Scientist: The target is Activator of Hsp90 ATPase homologue 1/2-like C-terminal domain-containing protein.

Target sequence: MQTNTNFEIVSIRDVHASIEYVFKAWSDPFHLRNWWGPKGFTNSFHDFDFRPGGRWSFVMHGPEGGNYVNESIFLEITEPTLISFDHVSPPLFRIVARFEALTPSSTRILFTMIFNSAAEKEKLMGIVPEKNEENFDRLEAELAKMKM

Starting binder: SSDGGFFYRLLLMYYQAQFDELLEEGSSDDDFDELIEEFEEQVEQFRELVERNPDNEEFRELLEEMEEALERMRSR

Predicted structure:
Amino acid sequence: MQTNTNFEIVSIRDVHASIEYVFKAWSDPFHLRNWWGPKGFTNSFHDFDFRPGGRWSFVMHGPEGGNYVNESIFLEITEPTLISFDHVSPPLFRIVARFEALTPSSTRILFTMIFNSAAEKEKLMGIVPEKNEENFDRLEAELAKMKM
Amino acid sequence: SSDGGFFYRLLLMYYQAQFDELLEEGSSDDDFDELIEEFEEQVEQFRELVERNPDNEEFRELLEEMEEALERMRSR
């Protein structure tokens, strides 16, 4: 387990949705499958056991025809403020998503990716933040649909 | 850039970091061989994707980077 902040990339987004809706967008696979991943990806979920130690396995389908097997294990889940998991298929990393209610209808999301070394983190600083912004855009679109 | 390039760039950075760690630790030939075999499989999968997307210059450039990294690892 990694605890060194030198290995982290943190992305932050404030969204116009309650913390309960944000948590649901992560915790309900019918929502999560719609928005998870960079722009243009789609998802086929195989397992989604949403509890500490539970398995999350799925395939991401890229628009250019790539298929990317993903396996993760949930670590800590505290509704409605925290979801964390390890990506256990290569590349290996940890995600910690924290949610803070700013108002009853707005939420701050702190999305932390934890890598295996400072060198790895430094190389990824040029590409990961932009892809996380794309993922947040997709989350915002899903949240808007949920509120309809 | 394309989303497929992003995933394989993550893999490239990951395998390079793991290789560097094995070098620093003075790890066994078996550990190096296992890591190199895993990375080689990813490079082959990406090569197939690049072949299906011949007009994608970003993919071709990334494949070259990955092949160079693999060769450096094999030549340690």

Colleague: All structures and binding effects here, however plausible, are computed rather than measured.

Scientist: What is expected from binder phenylalanine 6 to tyrosine, leucine 10 to valine, leucine 11 to methionine and leucine 49 to alanine? In order, they touch target Pro38/Ile127/Lys131, Leu124, Pro90/Pro91 and Gly65/Gly66.

Colleague: Binding is likely much impaired. Tyr6 keeps its partners, but Val10 only grazes the target, Met11 loses Pro91 and Ala49 disengages. Thinner packing probably hurts.

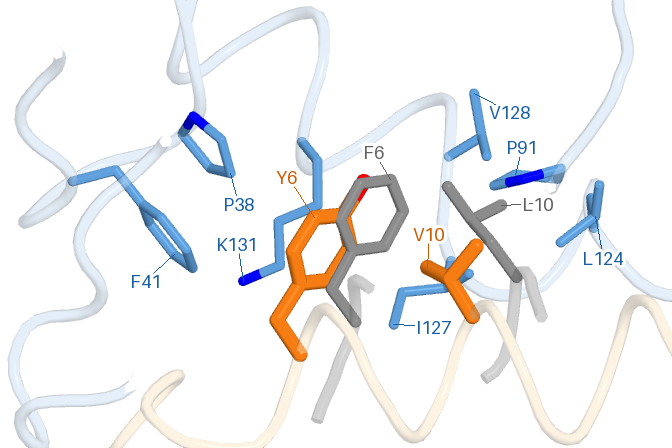
Phenylalanine 6 to tyrosine and leucine 10 to valine near target Pro38 and Leu124, with old side chains gray, new ones orange and target residues blue. Dashes in these pictures mark polar contacts in a single prediction; a bond that most other predictions lack is treated as absent in the text.

Scientist: Do phenylalanine 7 to tyrosine and leucine 49 to tryptophan reduce predicted affinity? The originals contact target Tyr68 and Gly65/Gly66, respectively.

Colleague: Yes, sharply. Tyr7 still meets target Tyr68, Trp49 shifts to Glu64/Gly65, and binder Asn53 loses its hydrogen bond to Glu64's backbone. The added bulk may fit poorly.

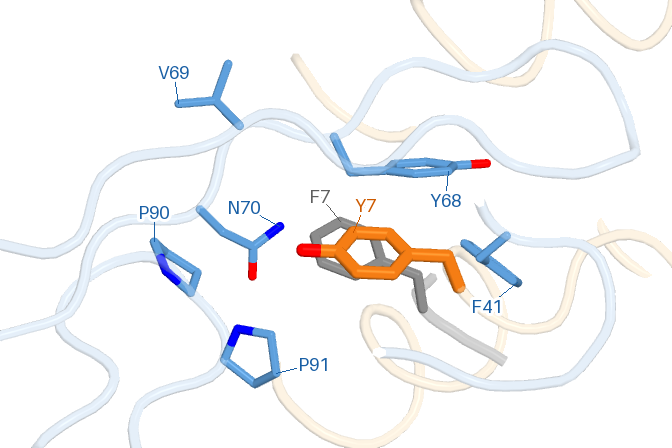
Phenylalanine 7 to tyrosine near target Phe41 and Tyr68.

Scientist: Is methionine 13 to arginine, tyrosine 14 to isoleucine, tyrosine 15 to methionine and alanine 17 to tyrosine a modelled improvement? These first-helix residues cover target Lys123/Leu124, Pro90/Pro91/Leu92, Pro90 and Glu120.

Colleague: No, a large step backward. No reliable pose emerges, so contacts cannot explain it.

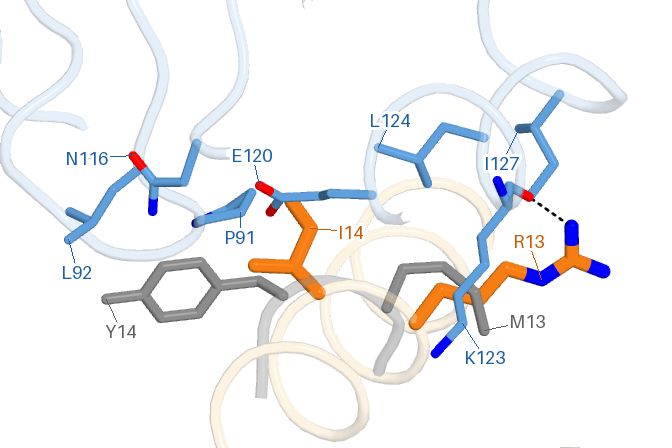
Tyrosine 14 to isoleucine and methionine 13 to arginine near target Leu92 and Lys123.

Scientist: Predicted verdict on phenylalanine 7 to methionine and leucine 10 to methionine, which rest against target Tyr68 and Leu124?

Colleague: Beneficial, so this becomes the parent. Met7 adds target Phe41, while Met10 adds Pro91 and Val128. Flexible, nonpolar chains plausibly settle further into this hydrophobic surface, though neither substitution is isolated.

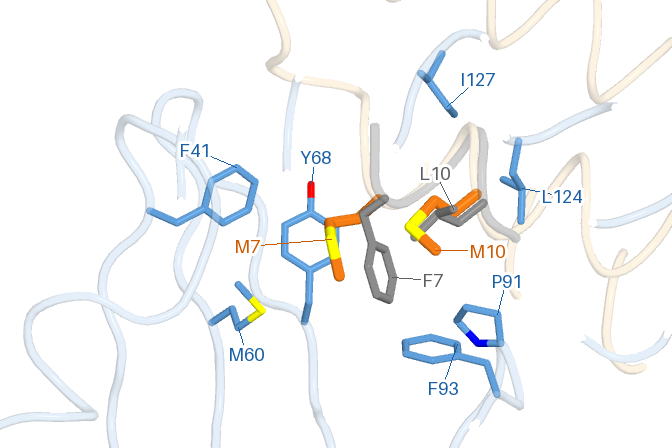
Leucine 10 and phenylalanine 7 to methionine near target Phe41, Pro91 and Leu124.

Scientist: Are methionine 13 to glycine and alanine 17 to glycine likely to strengthen binding? They lie on the target helix at Lys123/Leu124 and Glu120.

Colleague: No, probably neutral, so the parent stays. Both glycines make only glancing contact, while Met10 trades target Val128 for Phe93. The removed side chains seem dispensable.

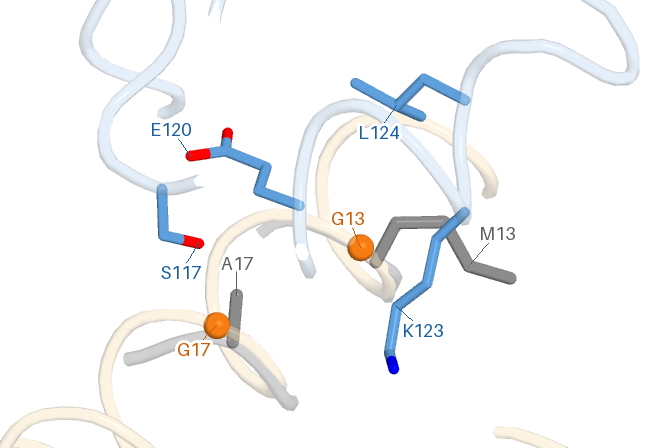
Methionine 13 and alanine 17 to glycine near target Glu120 and Lys123.

Scientist: What should we expect from methionine 13 to tyrosine, at target Lys123/Leu124, with tyrosine 14 to arginine, at Pro91/Leu92?

Colleague: Likely weaker binding. Tyr13 keeps its partners. Arg14 forms a salt bridge with target Glu120 but leaves Leu92, suggesting that an exposed charge pair cannot replace the ring's packing.

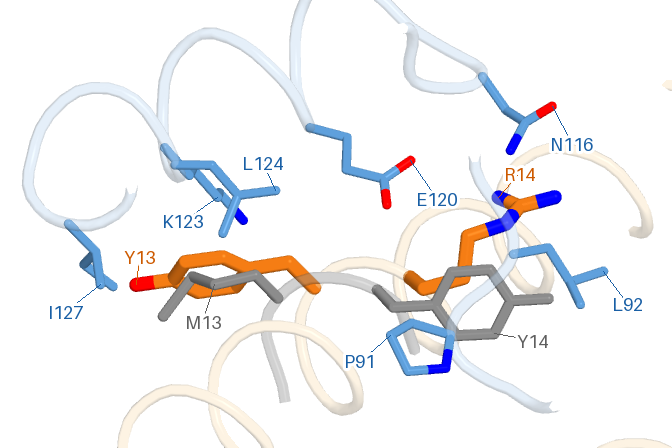
Tyrosine 14 to arginine and methionine 13 to tyrosine near target Leu92, Glu120 and Lys123.

Scientist: Binder Asp3 forms a salt bridge with target Lys131, Leu11 and Tyr14 cover Pro90/Pro91 and Pro91/Leu92, and Phe59 meets Glu64. Do aspartate 3 to threonine, leucine 11 to arginine, tyrosine 14 to alanine and phenylalanine 59 to tryptophan lower modelled affinity?

Colleague: Yes, greatly. Thr3 trades the bridge for target Pro38/Phe41, Arg11 moves to Tyr68, Ala14 retains only Pro91, and Trp59 stays on Glu64. Uncovering the target's Pro90–Leu92 loop may be costly.

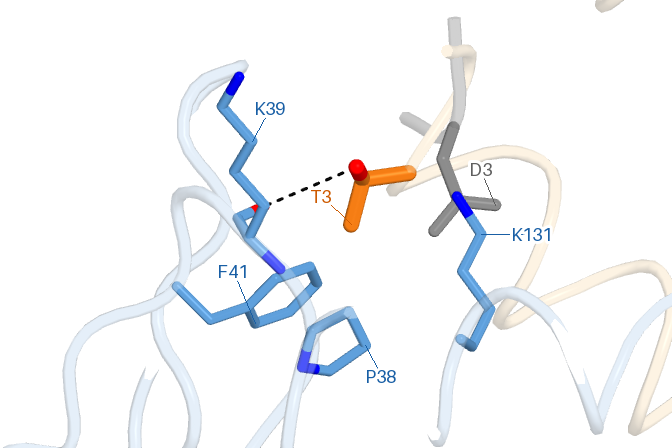
Aspartate 3 to threonine near target Pro38, Phe41 and Lys131.

Scientist: Is glycine 4 to histidine, phenylalanine 6 to leucine, methionine 10 to valine and phenylalanine 59 to glycine a predicted improvement? In order, they skim target Glu64/Tyr68 and contact Pro38/Ile127/Val128/Lys131, Pro91/Leu124/Val128 and Glu64.

Colleague: No, a step backward. His4 meets target Glu64, but Leu6 loses Ile127/Val128, Val10 loses Pro91/Val128 and Gly59 detaches. The smaller side chains probably underfill the interface.

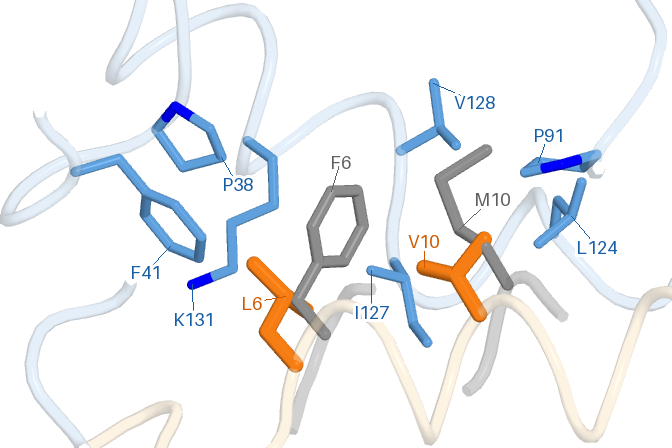
Phenylalanine 6 to leucine and methionine 10 to valine near target Pro91 and Val128.

Scientist: Computed verdict on phenylalanine 6 to valine, arginine 9 to methionine, tyrosine 14 to histidine and tyrosine 15 to glutamine? They touch target Pro38/Ile127/Val128/Lys131, Ile127, Pro91/Leu92 and Pro90.

Colleague: Strongly detrimental. His14 keeps its partners, but Val6 loses target Pro38/Val128, Met9 disengages and Gln15 hardly reaches Pro90. Losing broad aromatic surfaces may explain it.

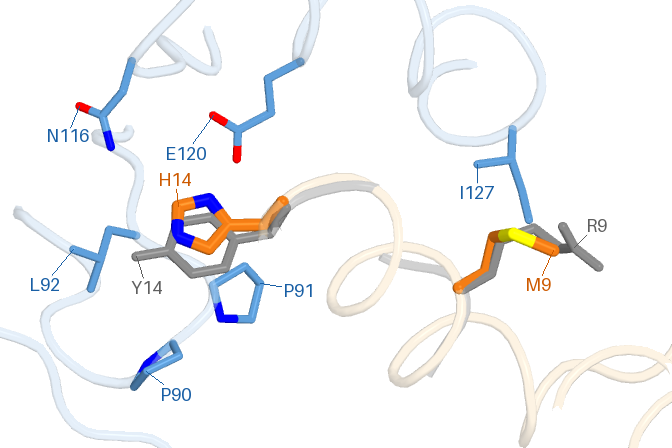
Tyrosine 14 to histidine and arginine 9 to methionine near target Pro91, Leu92 and Ile127.

Scientist: Are aspartate 3 to glycine and glycine 4 to aspartate likely to strengthen binding? Asp3 pairs with target Lys131 near the like-charged Glu134, while Gly4 brushes Glu64/Tyr68.

Colleague: Yes, likely, and both carry forward. Gly3 makes little contact, but Asp4 hydrogen-bonds to target Tyr68 and the backbone of Glu64 and Gly66. That network plausibly outweighs the lost bridge and Glu64's nearby negative charge.

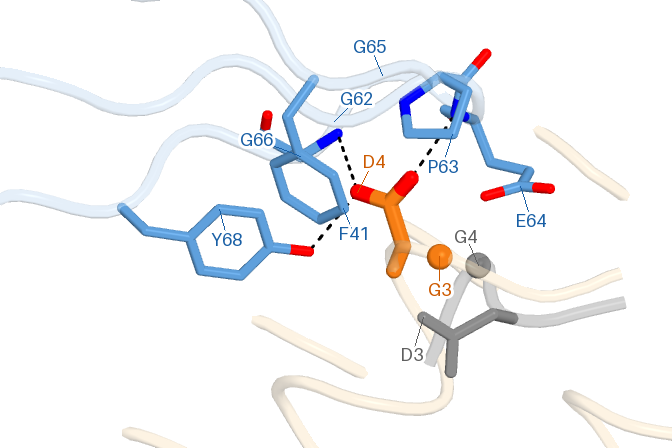
Glycine 4 to aspartate and aspartate 3 to glycine near target Glu64, Gly66 and Tyr68.

Scientist: What is expected of serine 1 to isoleucine with glutamate 71 to alanine? Neither original steadily touches the target.

Colleague: Likely comparable binding, so neither is kept. Ala71 stays clear. Ile1 meets target Ile127 and its backbone hydrogen-bonds to Lys131, but contacts from a loose terminus may be worth little.

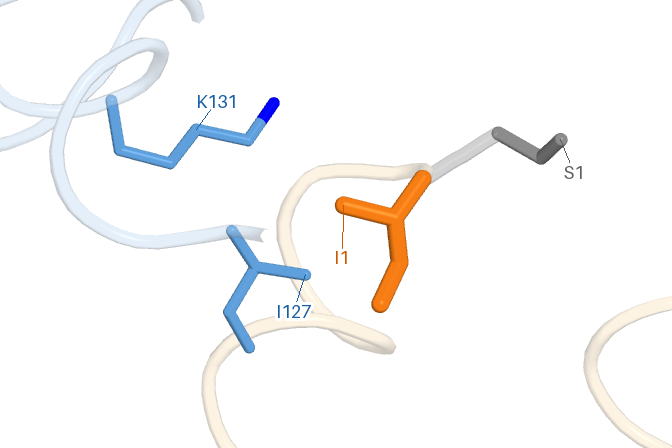
Serine 1 to isoleucine near target Ile127 and Lys131, with the old binder laid onto the new pose.

Scientist: Do serine 1 to isoleucine, methionine 13 to phenylalanine, tyrosine 14 to phenylalanine and glutamate 41 to glutamine reduce predicted affinity? Binder positions 1 and 41 lack steady contacts, while Met13 covers target Lys123/Leu124/Ile127 and Tyr14 covers Pro90/Pro91/Leu92.

Colleague: No, they raise it, giving a new parent. Ile1 repeats its contacts, Gln41 stays clear, both phenylalanines keep their predecessors' partners, and binder Gln16 gains a hydrogen bond to target Lys123. Purely nonpolar rings may suit these patches, but the credit cannot be divided.

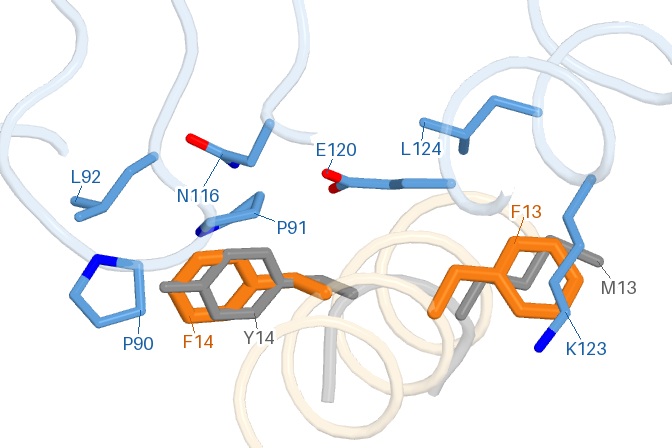
Tyrosine 14 and methionine 13 to phenylalanine near target Pro91, Leu92 and Leu124.

Scientist: Is phenylalanine 13 to tyrosine with asparagine 53 to valine a modelled improvement? Phe13 covers target Lys123/Leu124/Ile127, and Asn53, in a loop, hydrogen-bonds to Glu64's backbone.

Colleague: No, it's on par, and the parent stands. Tyr13 packs similarly and Val53 loses the bond, which therefore seems optional here.

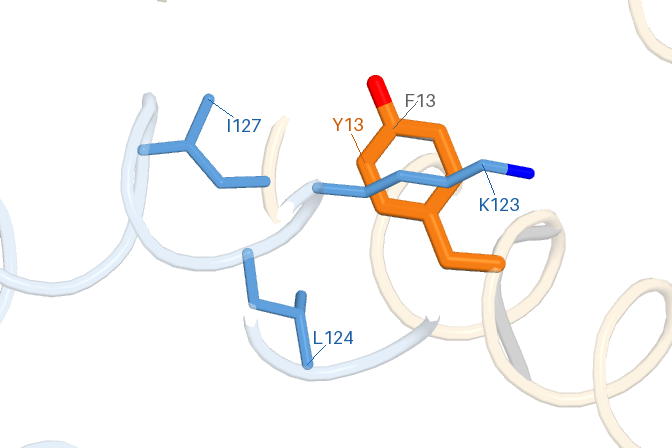
Phenylalanine 13 to tyrosine near target Lys123, Leu124 and Ile127.

Scientist: Predicted verdict on phenylalanine 13 to tyrosine again, with leucine 49 to asparagine? Leu49, on the second helix, covers target Gly65/Gly66.

Colleague: Neutral, so the parent stays. Tyr13 holds its contacts while Asn49 merely skims that loop, suggesting leucine is not essential there.

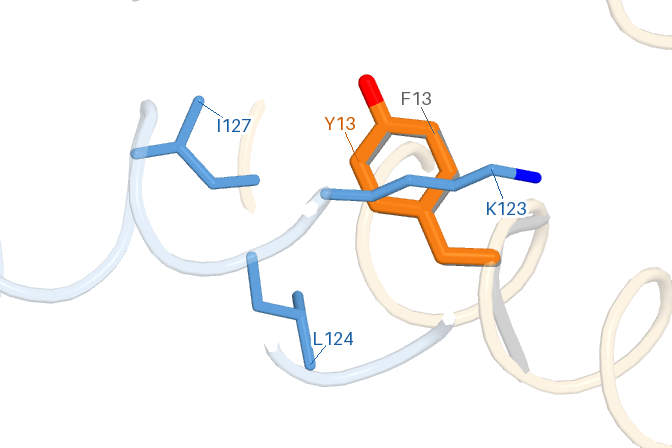
Phenylalanine 13 to tyrosine beside target Lys123, Leu124 and Ile127.

Scientist: Are glycine 3 to alanine and leucine 11 to glutamine likely to strengthen binding? Gly3 grazes target Phe41/Pro63/Glu64/Lys131, and Leu11 covers Pro90/Pro91.

Colleague: No, probably neutral, and neither is kept. Ala3 rests on target Phe41/Pro63. Gln11 hydrogen-bonds to Pro90's backbone, perhaps offsetting the lost packing.

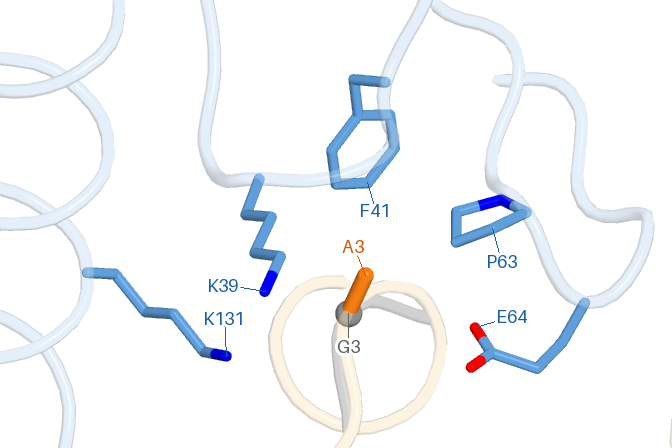
Glycine 3 to alanine near target Phe41 and Pro63.

Scientist: And the expected result of glycine 3 to serine with leucine 11 to glutamine, from those same contacts?

Colleague: Likely comparable, leaving the parent unchanged. Ser3 and Gln11 hydrogen-bond to the target backbone at Lys39 and Pro90, while Ile1 leaves Ile127. The new bonds may only replace bonds to water.

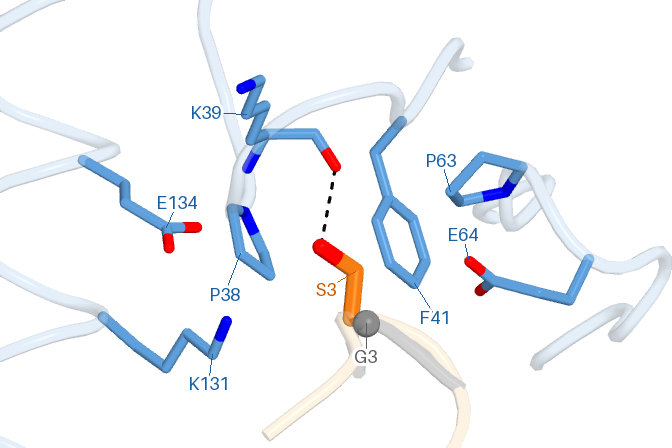
Glycine 3 to serine near target Pro38, Lys39 and Phe41.

Scientist: Do methionine 10 to valine, tyrosine 15 to phenylalanine, glutamine 16 to serine and leucine 49 to glutamine reduce computed affinity? They engage target Pro91/Phe93/Leu124, Pro90, Lys123 and Gly65/Gly66.

Colleague: Yes, they do. Phe15 keeps target Pro90 and Gln49 hydrogen-bonds to the Glu64/Gly66 backbone, but Val10 loses Phe93 and Ser16 loses Lys123. Valine again looks too short, though it never changes alone.

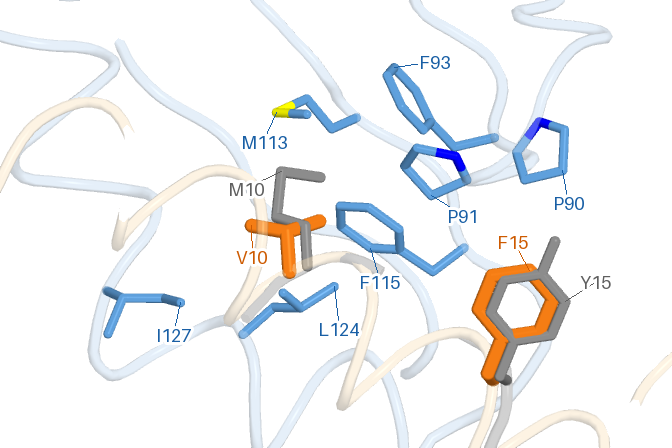
Methionine 10 to valine and tyrosine 15 to phenylalanine near target Pro90, Phe93 and Leu124.

Scientist: Is phenylalanine 6 to tyrosine, tyrosine 8 to valine, methionine 10 to phenylalanine and phenylalanine 13 to tyrosine a predicted improvement? They contact target Pro38/Ile127/Val128/Lys131, Tyr68, Pro91/Phe93/Leu124 and Lys123/Leu124/Ile127.

Colleague: No, it's on par. Both new tyrosines retain their positions' contacts. Phe10 also reaches target Met113/Phe115 while Val8 nearly loses Tyr68, so gains and losses may cancel.

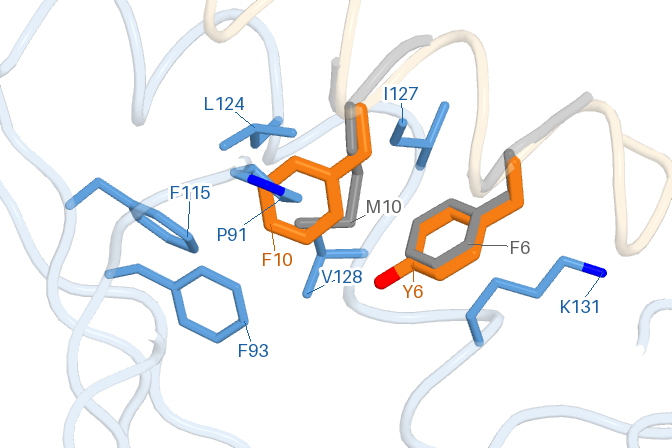
Methionine 10 to phenylalanine and phenylalanine 6 to tyrosine near target Phe93, Phe115 and Ile127.

Scientist: Which design comes out best?

Colleague: The current parent, predicted to bind far better than the start. It gains Ile1, Gly3, Asp4, Met7, Met10, Phe13, Phe14 and Gln41.

Final binder: ISGDGFMYRMLLFFYQAQFDELLEEGSSDDDFDELIEEFEQQVEQFRELVERNPDNEEFRELLEEMEEALERMRSR

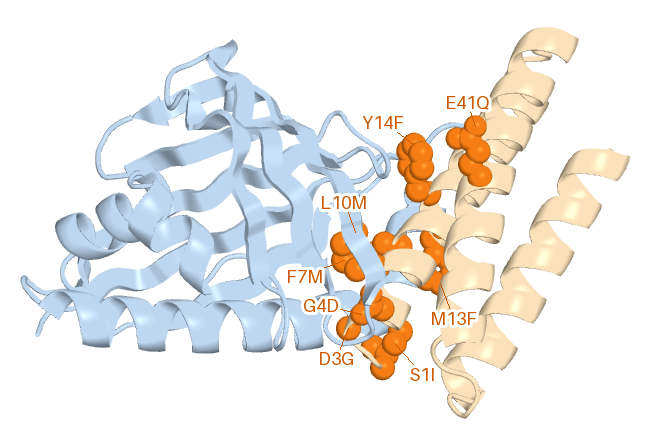
The final complex, with the target pale blue, the binder pale orange and side chains that differ from the start as orange spheres.

Scientist: What does this target want from a binder?

Colleague: The predictions favor a largely nonpolar face on the first helix: an aromatic ring at 6 against target Pro38 and Ile127, methionine at 7 against Phe41 and Tyr68, methionine or perhaps phenylalanine at 10 toward Phe93 and Leu124, and phenylalanine or tyrosine at 14 on Pro90–Leu92. Aspartate at 4 adds hydrogen bonds to the target's Glu64–Tyr68 stretch. Binder positions 3 and 13 are more forgiving, and 11 accepts leucine or glutamine. The predictions disfavor variants with smaller side chains at 6, valine at 10, or small or polar replacements for the ring at 14, though all of these come with other substitutions.